Antibody Fv variants against a thioredoxin domain-containing protein

The target, a thioredoxin domain-containing protein from leotiomyceta (possibly one domain of it), had the sequence: MEEISDFPQYLKASNADGTHILEATAPWCSQCKAIAPFVEKLTKKYPEARFYNYNTDTALQIAQELGANQMPTFHIFKDGELKDSITGAHGKKLEEAVAKNYDGRVEDVE

The starting antibody Fv had the sequence: VH: QITLKESGPTLVKPTQTLTLTCTVSGFPHSVSIINWIRQPPGKALEWLGVISPAVNAYYNAAFMSRLTITKDNSKNQVVLTMNNMDPVDTATYYCARLQVTEEVIALEYWGQGTLVTVSS VL: DIQMTQSPSSLSASVGDRVTITCKASQDSTILFAWYQQKPGKAPKLLIYDASSRHTGVPDRFSGSGYGTDFTFTISSLQPEDIATYFCQQIYFWIITFGQGTKLEIK

The two are predicted to dock like this:
């Protein structure tokens, strides 16, 4: 999972072809820590998708652009278009949104 | 292959509202980052605003009370509205697409420009 | 808001001369910086992006350099077709700021 912190990194991630998932996080966010193992499994299950996180306390421009006022919040981009937003540590909803906007290889994971 | 075209040319009277459209061809307008820029005759380029992929609009502070930028999905167009036009707003108006790749982030594609004349 | 101060406002030079144009940003930020050429009656054309990278098809005589607040654009050997106005530009967040422009003429 890549960490992004400035606006140019956000532009490149959000505008790239393919599936890109951006997670709003913070070091103090217990729900972000709780969902982290699930997100790790998603990165392996959907290996052609790219997953990013940003610290809402320091990446202020990214947090402003995406309106991330609850953590975790996930934004799913497909080919430069914002397709979905999942607020909260909802692993099932997150996976459904990723799968809906993913046309790559799906790997079996436990 | 990617082309942009502004509507017009346009003549408006002082106090009237300007509406311009930017038509994007060769790339979906829905994922295009379209900026509006103007240039008064013989003067510098002035950035007016942009609408982001996350559907946020951002404006030059000097003009923000008069500007609205929206997308018209039914017509593949980005629309600029500028209220309370004044003769000093006479300029060539451009739409420009911000290109974003791993290497390039810059206004790579520009329309030909459209003249807006505000008669006193 | 970020201000861009571009110098000089106009410049007259001979074919073959080295031409230098500068831009100074009012604050040091990790920013996207570019240079544009605009010929009379035409839309601006991207020459340099990321402060120093030539856009596709731009001749080698055009170059850019700089970081922080101070940026320089150079034409190593001026050609007759280089008569134009040149603009620097930066992006900070979504906000785009252009320099005032430099009108380049041939003596």
């Amino acid at each position: 999972m890549e960490e992004i912190s400035d606006f140019p990194q956000y532009l490149k991630a959000s505008n790239a072809d393919g599936t890109h998932i951006l997670e709003a996080t913070a070091p103090w966010c217990s729900q972000c820590k709780a969902i982290a193992p699930f997100v790790e499994k998603l990165t392996k299950k959907y290996p052609e998708a790219r997953f990013y996180n940003y610290n809402t306390d320091t990446a202020l421009q990214i947090a402003q652009e995406l309106g991330a006022n609850q953590m975790p919040t996930f934004h799913i981009f497909k080919d430069g278009e914002l397709k979905d937003s999942i607020t909260g540590a909802h692993g099932k909803k997150l996976e459904e949104a990723v799968a809906k906007n993913y046309d790559g290889r799906v790997e079996d994971v436990e | 292959q990617i082309t942009l075209k502004e509507s017009g040319p346009t003549l408006v009277k002082p106090t009237q509202t300007l509406t311009l459209t930017c038509t994007v061809s060769g790339f979906p307008h829905s994922v295009s980052i379209i900026n509006w820029i103007r240039q008064p005759p013989g003067k510098a380029l002035e950035w007016l605003g942009v609408i982001s992929p996350a559907v946020n609009a951002y404006y030059n502070a000097a003009f923000m009370s008069r500007l609205t930028i929206t997308k018209d999905n039914s017509k593949n167009q980005v629309v600029l509205t500028m209220n309370n036009m004044d003769p000093v707003d006479t300029a060539t108006y451009y739409c420009a697409r911000l290109q974003v790749t791993e290497e390039v982030i810059a206004l790579e594609y520009w329309g030909q420009g459209t003249l807006v004349t505000v008669s006193s | 808001d970020i201000q861009m101060t571009q110098s000089p406002s106009s410049l007259s030079a001979s074919v073959g001369d080295r031409v230098t144009i500068t831009c100074k940003a009012s604050q040091d930020s990790t920013i996207l910086f570019a240079w544009y050429q605009q010929k009379p009656g035409k839309a601006p054309k991207l020459l340099i992006y990321d402060a120093s990278s030539r856009h596709t098809g731009v001749p080698d005589r055009f170059s850019g350099s700089g970081y922080g607040t101070d940026f320089t654009f150079t034409i190593s050997s001026l050609q007759p077709e280089d008569i134009a106005t040149y603009f620097c530009q930066q992006i900070y967040f979504w906000i785009i700021t252009f320099g005032q422009g430099t009108k380049l003429e041939i003596k």

The site centred on two helical stretches of the target, one bearing F7, P8, L11 and K12 and the other Q61, Q64 and E65, with G80 and E81 at its edge. Target E65 accepted hydrogen bonds from heavy S52, N56 and Y58 and light W94. Binder residues are labelled heavy or light, and numbering is sequential along each chain. All structures and outcomes were computed predictions, and binding was never measured. Each mutant was compared with the current lead, initially the starting Fv.

Light F93Y, in CDR-L3, performed on a par with the starting Fv in silico and was not kept. Both rings lay against target F7, Q61, Q64 and E65. The tyrosine added a hydrogen bond to the E65 backbone, while heavy V31 lost contact with target E81.

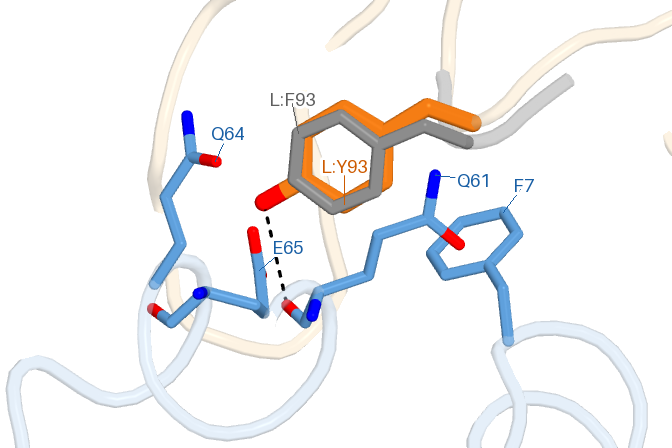
Light F93Y is shown with target F7, Q61, Q64 and E65, with the old side chain in gray, the new in orange and the target residues in blue. Throughout, dashed lines are the polar contacts of just the one model drawn; some don't hold up in repeat predictions, and the text doesn't count them.

Heavy V31Q, in CDR-H1, also matched the current lead, which stayed in place. The valine had rested against target G80 and E81. The glutamine instead touched target D79 and hydrogen-bonded to D17 and the N15 backbone, and heavy S30 bonded to the target D79 backbone. These polar contacts may only have repaid the cost of displacing water.

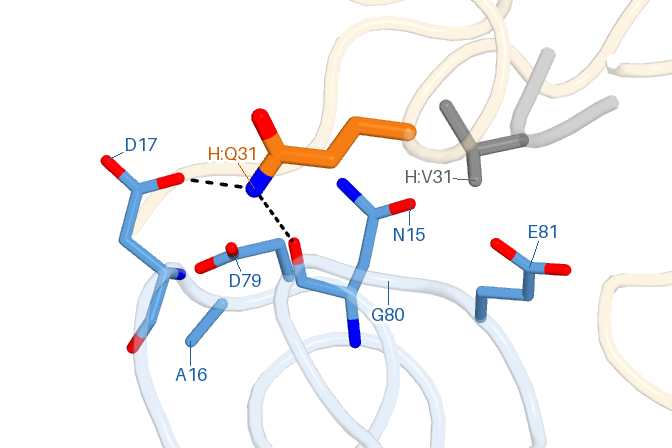
Heavy V31Q is shown with target N15, D17, D79, G80 and E81.

Light F93L underperformed in silico and was dropped. Whereas the phenylalanine had spanned target F7, Q61, Q64 and E65, the leucine reached only Q61. Hydrophobicity alone was apparently insufficient without the length and flat face of a ring.

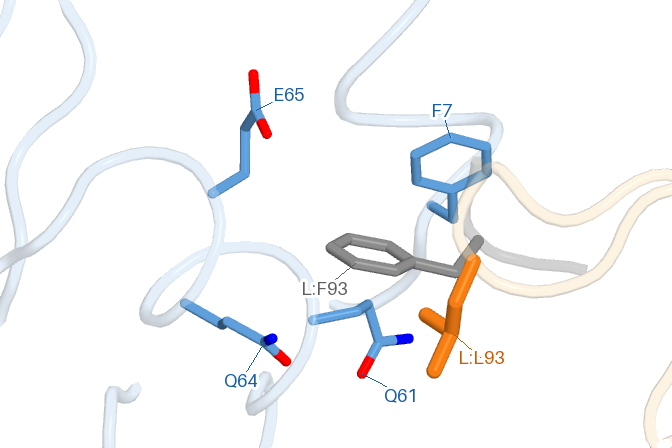
Light F93L is shown with target F7, Q61, Q64 and E65.

The light F93K mutant likewise underperformed the current lead. Of the ring's partners, lysine retained only target Q61, and it formed no salt bridge with E65. Elsewhere, heavy V31 left target G80 and E81, heavy H29 met target D79, and heavy N73 hydrogen-bonded to target E81.

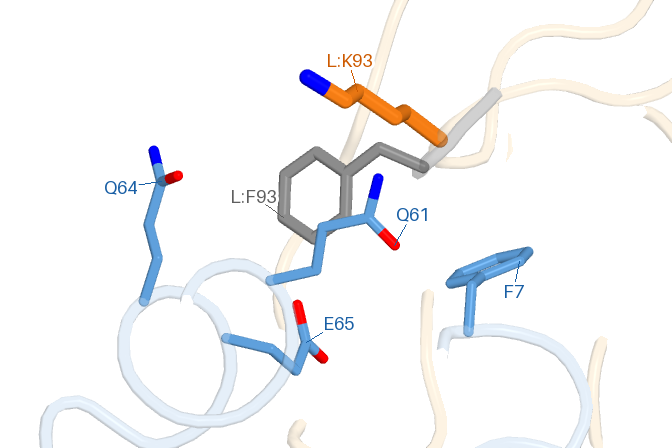
Light F93K is shown with target F7, Q61, Q64 and E65.

Heavy S32G, in CDR-H1, outperformed the starting Fv in silico and became the current lead. Neither serine nor glycine made a stable target contact, so the effect was probably indirect. Heavy H29 and S30 settled against target D79 and E81, respectively, as heavy V31 withdrew from target G80 and E81, and light I31 met target P8. Glycine permits backbone angles that other residues disfavor, which may have let the loop sit more comfortably.

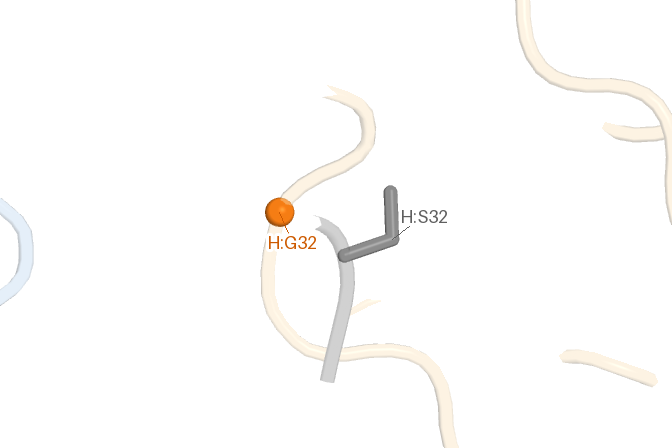
Heavy S32G is shown with no target residue near enough to be drawn.

Heavy T101I and I105T, made together in CDR-H3, underperformed and were discarded. Heavy T101 had only grazed target K12, and its replacement found no lasting partner. Heavy I105 had covered target P8, L11 and K12, whereas threonine merely brushed L11. Heavy E102 exchanged its backbone hydrogen bond to target K12 for a salt bridge, and several other contacts shifted. Loss of nonpolar cover at heavy position 105 was a plausible cause, but neither mutation was tested alone.

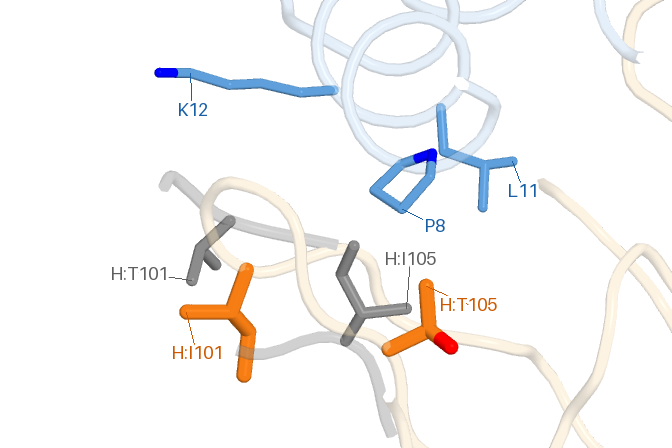
Heavy T101I and I105T are shown with target P8, L11 and K12.

Light F93Y, now on the heavy S32G background, came out level with the current lead and was not adopted. Tyrosine again preserved the ring contacts with target F7, Q61, Q64 and E65 and bonded to the E65 backbone. The ring seemed to matter more than the hydroxyl.

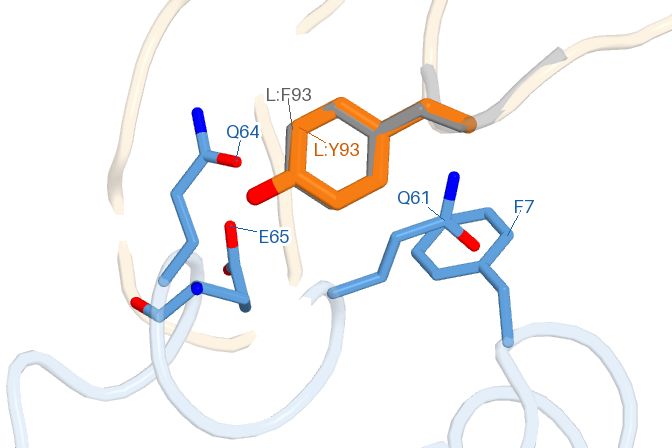
Light F93Y is shown with target F7, Q61, Q64 and E65.

Heavy S30I made no appreciable difference in silico and was set aside. The serine had touched target E81, while the isoleucine leaned on D79, which heavy H29 no longer contacted. Heavy I33 also reached target N15. CDR-H1 appeared to have traded one comparable arrangement for another.

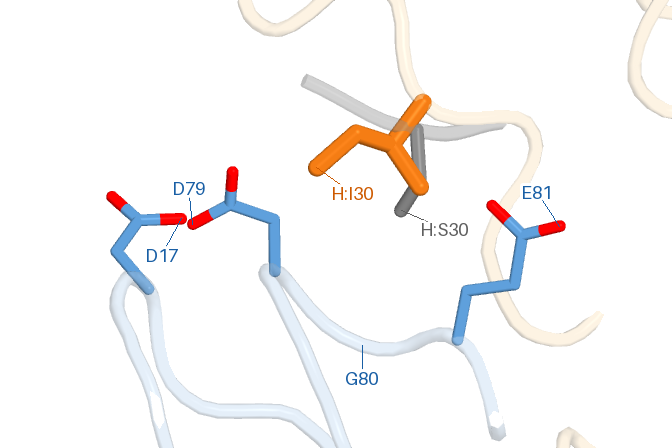
Heavy S30I is shown with target D17, D79, G80 and E81.

With light I31E, in CDR-L1, the mutant again matched the current lead without replacing it. Glutamate lay against target P8 as isoleucine had. Tolerance of a charge suggested a partly exposed position at the rim of the interface.

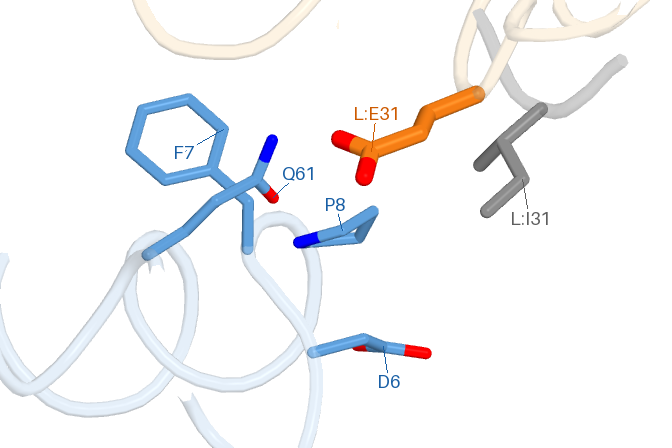
Light I31E is shown with target D6, F7, P8 and Q61.

Light W94K, in CDR-L3, underperformed in silico and was rejected. The tryptophan had contacted target F7, L11 and E65 and donated a hydrogen bond to E65. Lysine kept F7 and formed a salt bridge with E65, but lost L11. Target E65 also lost hydrogen bonds from heavy N56 and Y58 and its contact with light F93. The charge pair apparently could not offset reduced nonpolar cover and a disturbed network around E65.

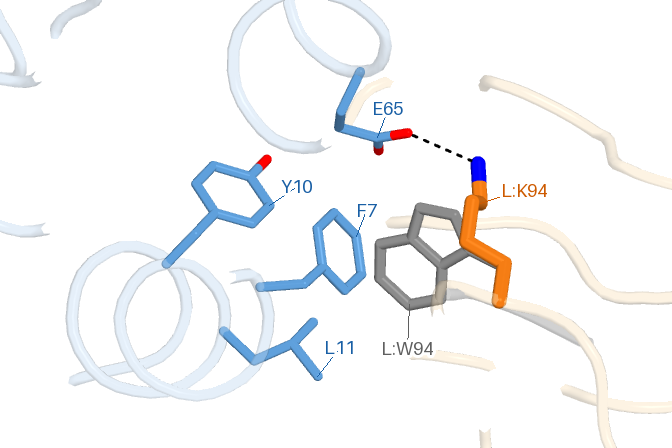
Light W94K is shown with target F7, Y10, L11 and E65.

Heavy E102D combined with light I31L performed about as well as the current lead, and neither was retained. The hydrogen bond from heavy position 102 to target K12 survived the shorter side chain, as expected of a bond made by the backbone. Light L31 gave up the contact that isoleucine had made with target P8, consistent with a minor role for that position.

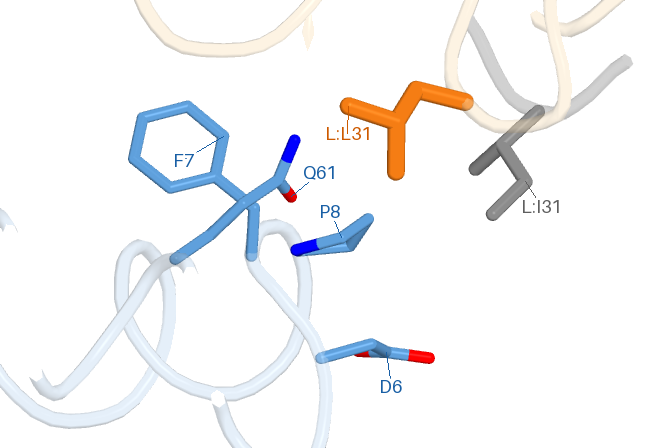
Light I31L is shown with target D6, F7, P8 and Q61.

Light F93R underperformed, leaving the current lead unchanged. Arginine held on to target Q61 but not F7, Q64 or E65, and light W94 lost its hydrogen bond to target E65. New contacts elsewhere with target F7, Y10 and S14 did not compensate. Together with the leucine, lysine and tyrosine mutants, this pointed to a need for an aromatic ring at light position 93.

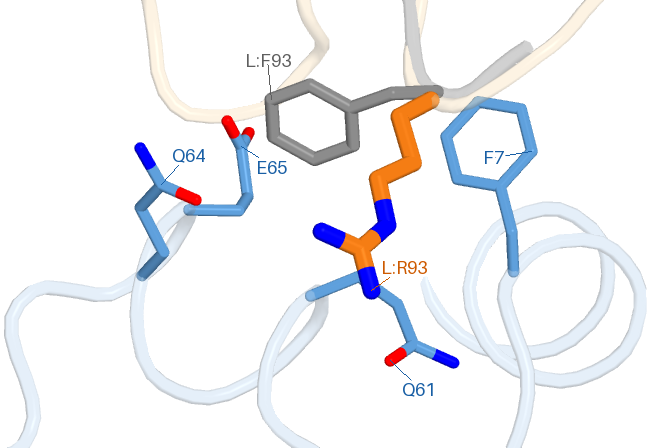
Light F93R is shown with target F7, Q61, Q64 and E65.

Light W94F outperformed the current lead in silico and was carried forward alongside heavy S32G. Phenylalanine preserved the contacts with target F7, L11 and E65 without the indole's hydrogen bond. Heavy A54 now touched target E65 and bonded to it through its own backbone, heavy P53 met target S14, and heavy I105 lost target K12. The smaller ring may have kept the nonpolar patch covered, which lysine had not, while letting CDR-H2 approach more closely.

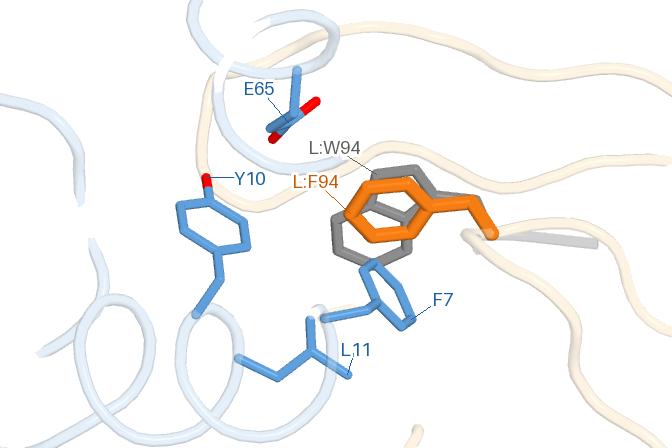
Light W94F is shown with target F7, Y10, L11 and E65.

Heavy P53N in CDR-H2 and heavy V104L in CDR-H3 together outperformed the current lead in silico, and both were kept. The proline had rested on target Y10 and S14. The asparagine hydrogen-bonded to the target S14 side chain and the backbones of S14 and G80, lay against E81, and made a backbone-to-backbone bond with L82. The backbones of heavy V31 and G32 gained bonds to target E81, heavy A54 moved from target E65 to L82, and light L32 left target F7. Heavy position 104 had no persistent target contact with either side chain. The new polar network was therefore the likelier explanation, although the two mutations were not separated.

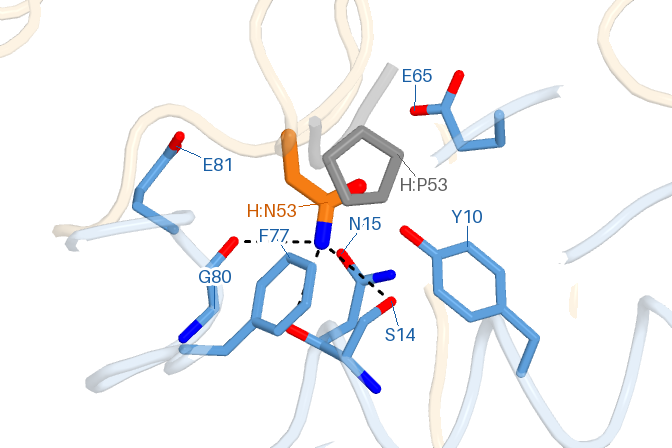
Heavy P53N is shown with target Y10, S14, G80 and E81 among the residues drawn.

Heavy Y58W, in CDR-H2, was on a par with the current lead and was not taken up. Tryptophan hydrogen-bonded to target E65 as tyrosine had, and an added contact with target Q64 brought no evident benefit. Either aromatic donor seemed adequate.

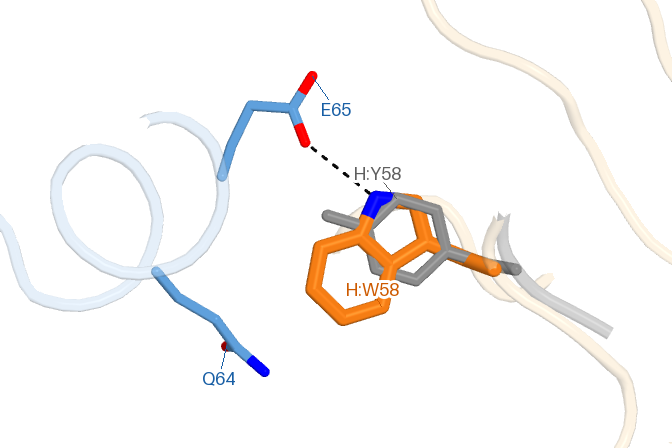
Heavy Y58W is shown with target Q64 and E65.

The best design overall carried heavy S32G, P53N and V104L and light W94F. It outperformed the starting Fv by a wide margin in silico, and its interface was predicted with confidence. Its sequence was: VH: QITLKESGPTLVKPTQTLTLTCTVSGFPHSVGIINWIRQPPGKALEWLGVISNAVNAYYNAAFMSRLTITKDNSKNQVVLTMNNMDPVDTATYYCARLQVTEELIALEYWGQGTLVTVSS VL: DIQMTQSPSSLSASVGDRVTITCKASQDSTILFAWYQQKPGKAPKLLIYDASSRHTGVPDRFSGSGYGTDFTFTISSLQPEDIATYFCQQIYFFIITFGQGTKLEIK

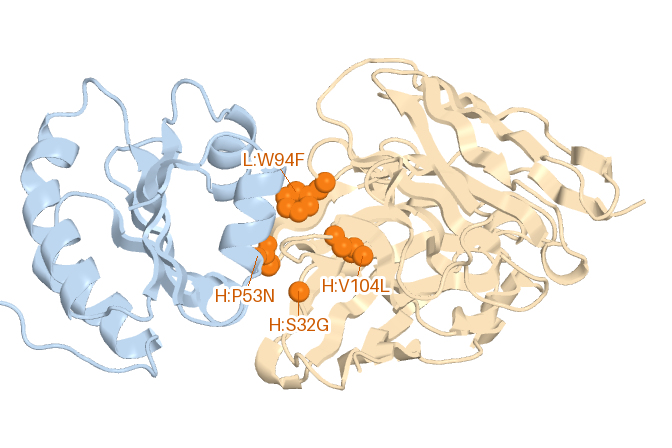
The whole final complex is shown with the target in pale blue, the binder in pale orange and the side chains that differ from the start as orange spheres.

Against this target, the predictions favored aromatic rings in CDR-L3: phenylalanine or tyrosine at light 93, spanning target F7, Q61, Q64 and E65, and phenylalanine over tryptophan at light 94, covering target F7 and L11. Nonpolar heavy V100 and I105 extended that cover around target L11 and K12. Target E65 was best served by neutral hydrogen-bond donors at heavy 52, 56 and 58. Glycine was favored at heavy 32, as was asparagine at heavy 53 (tested only with heavy L104), which linked target S14 to the G80 to L82 segment. Heavy framework residues K71 and N73 also engaged target E81 there, by a salt bridge and a hydrogen bond, respectively.

Heavy 30, 31 and 102 and light 31 tolerated the substitutions tried. The predictions disfavored replacing the light 93 ring with an aliphatic or basic side chain, placing lysine at light 94 even when it paired with target E65, and combining heavy T101I with I105T.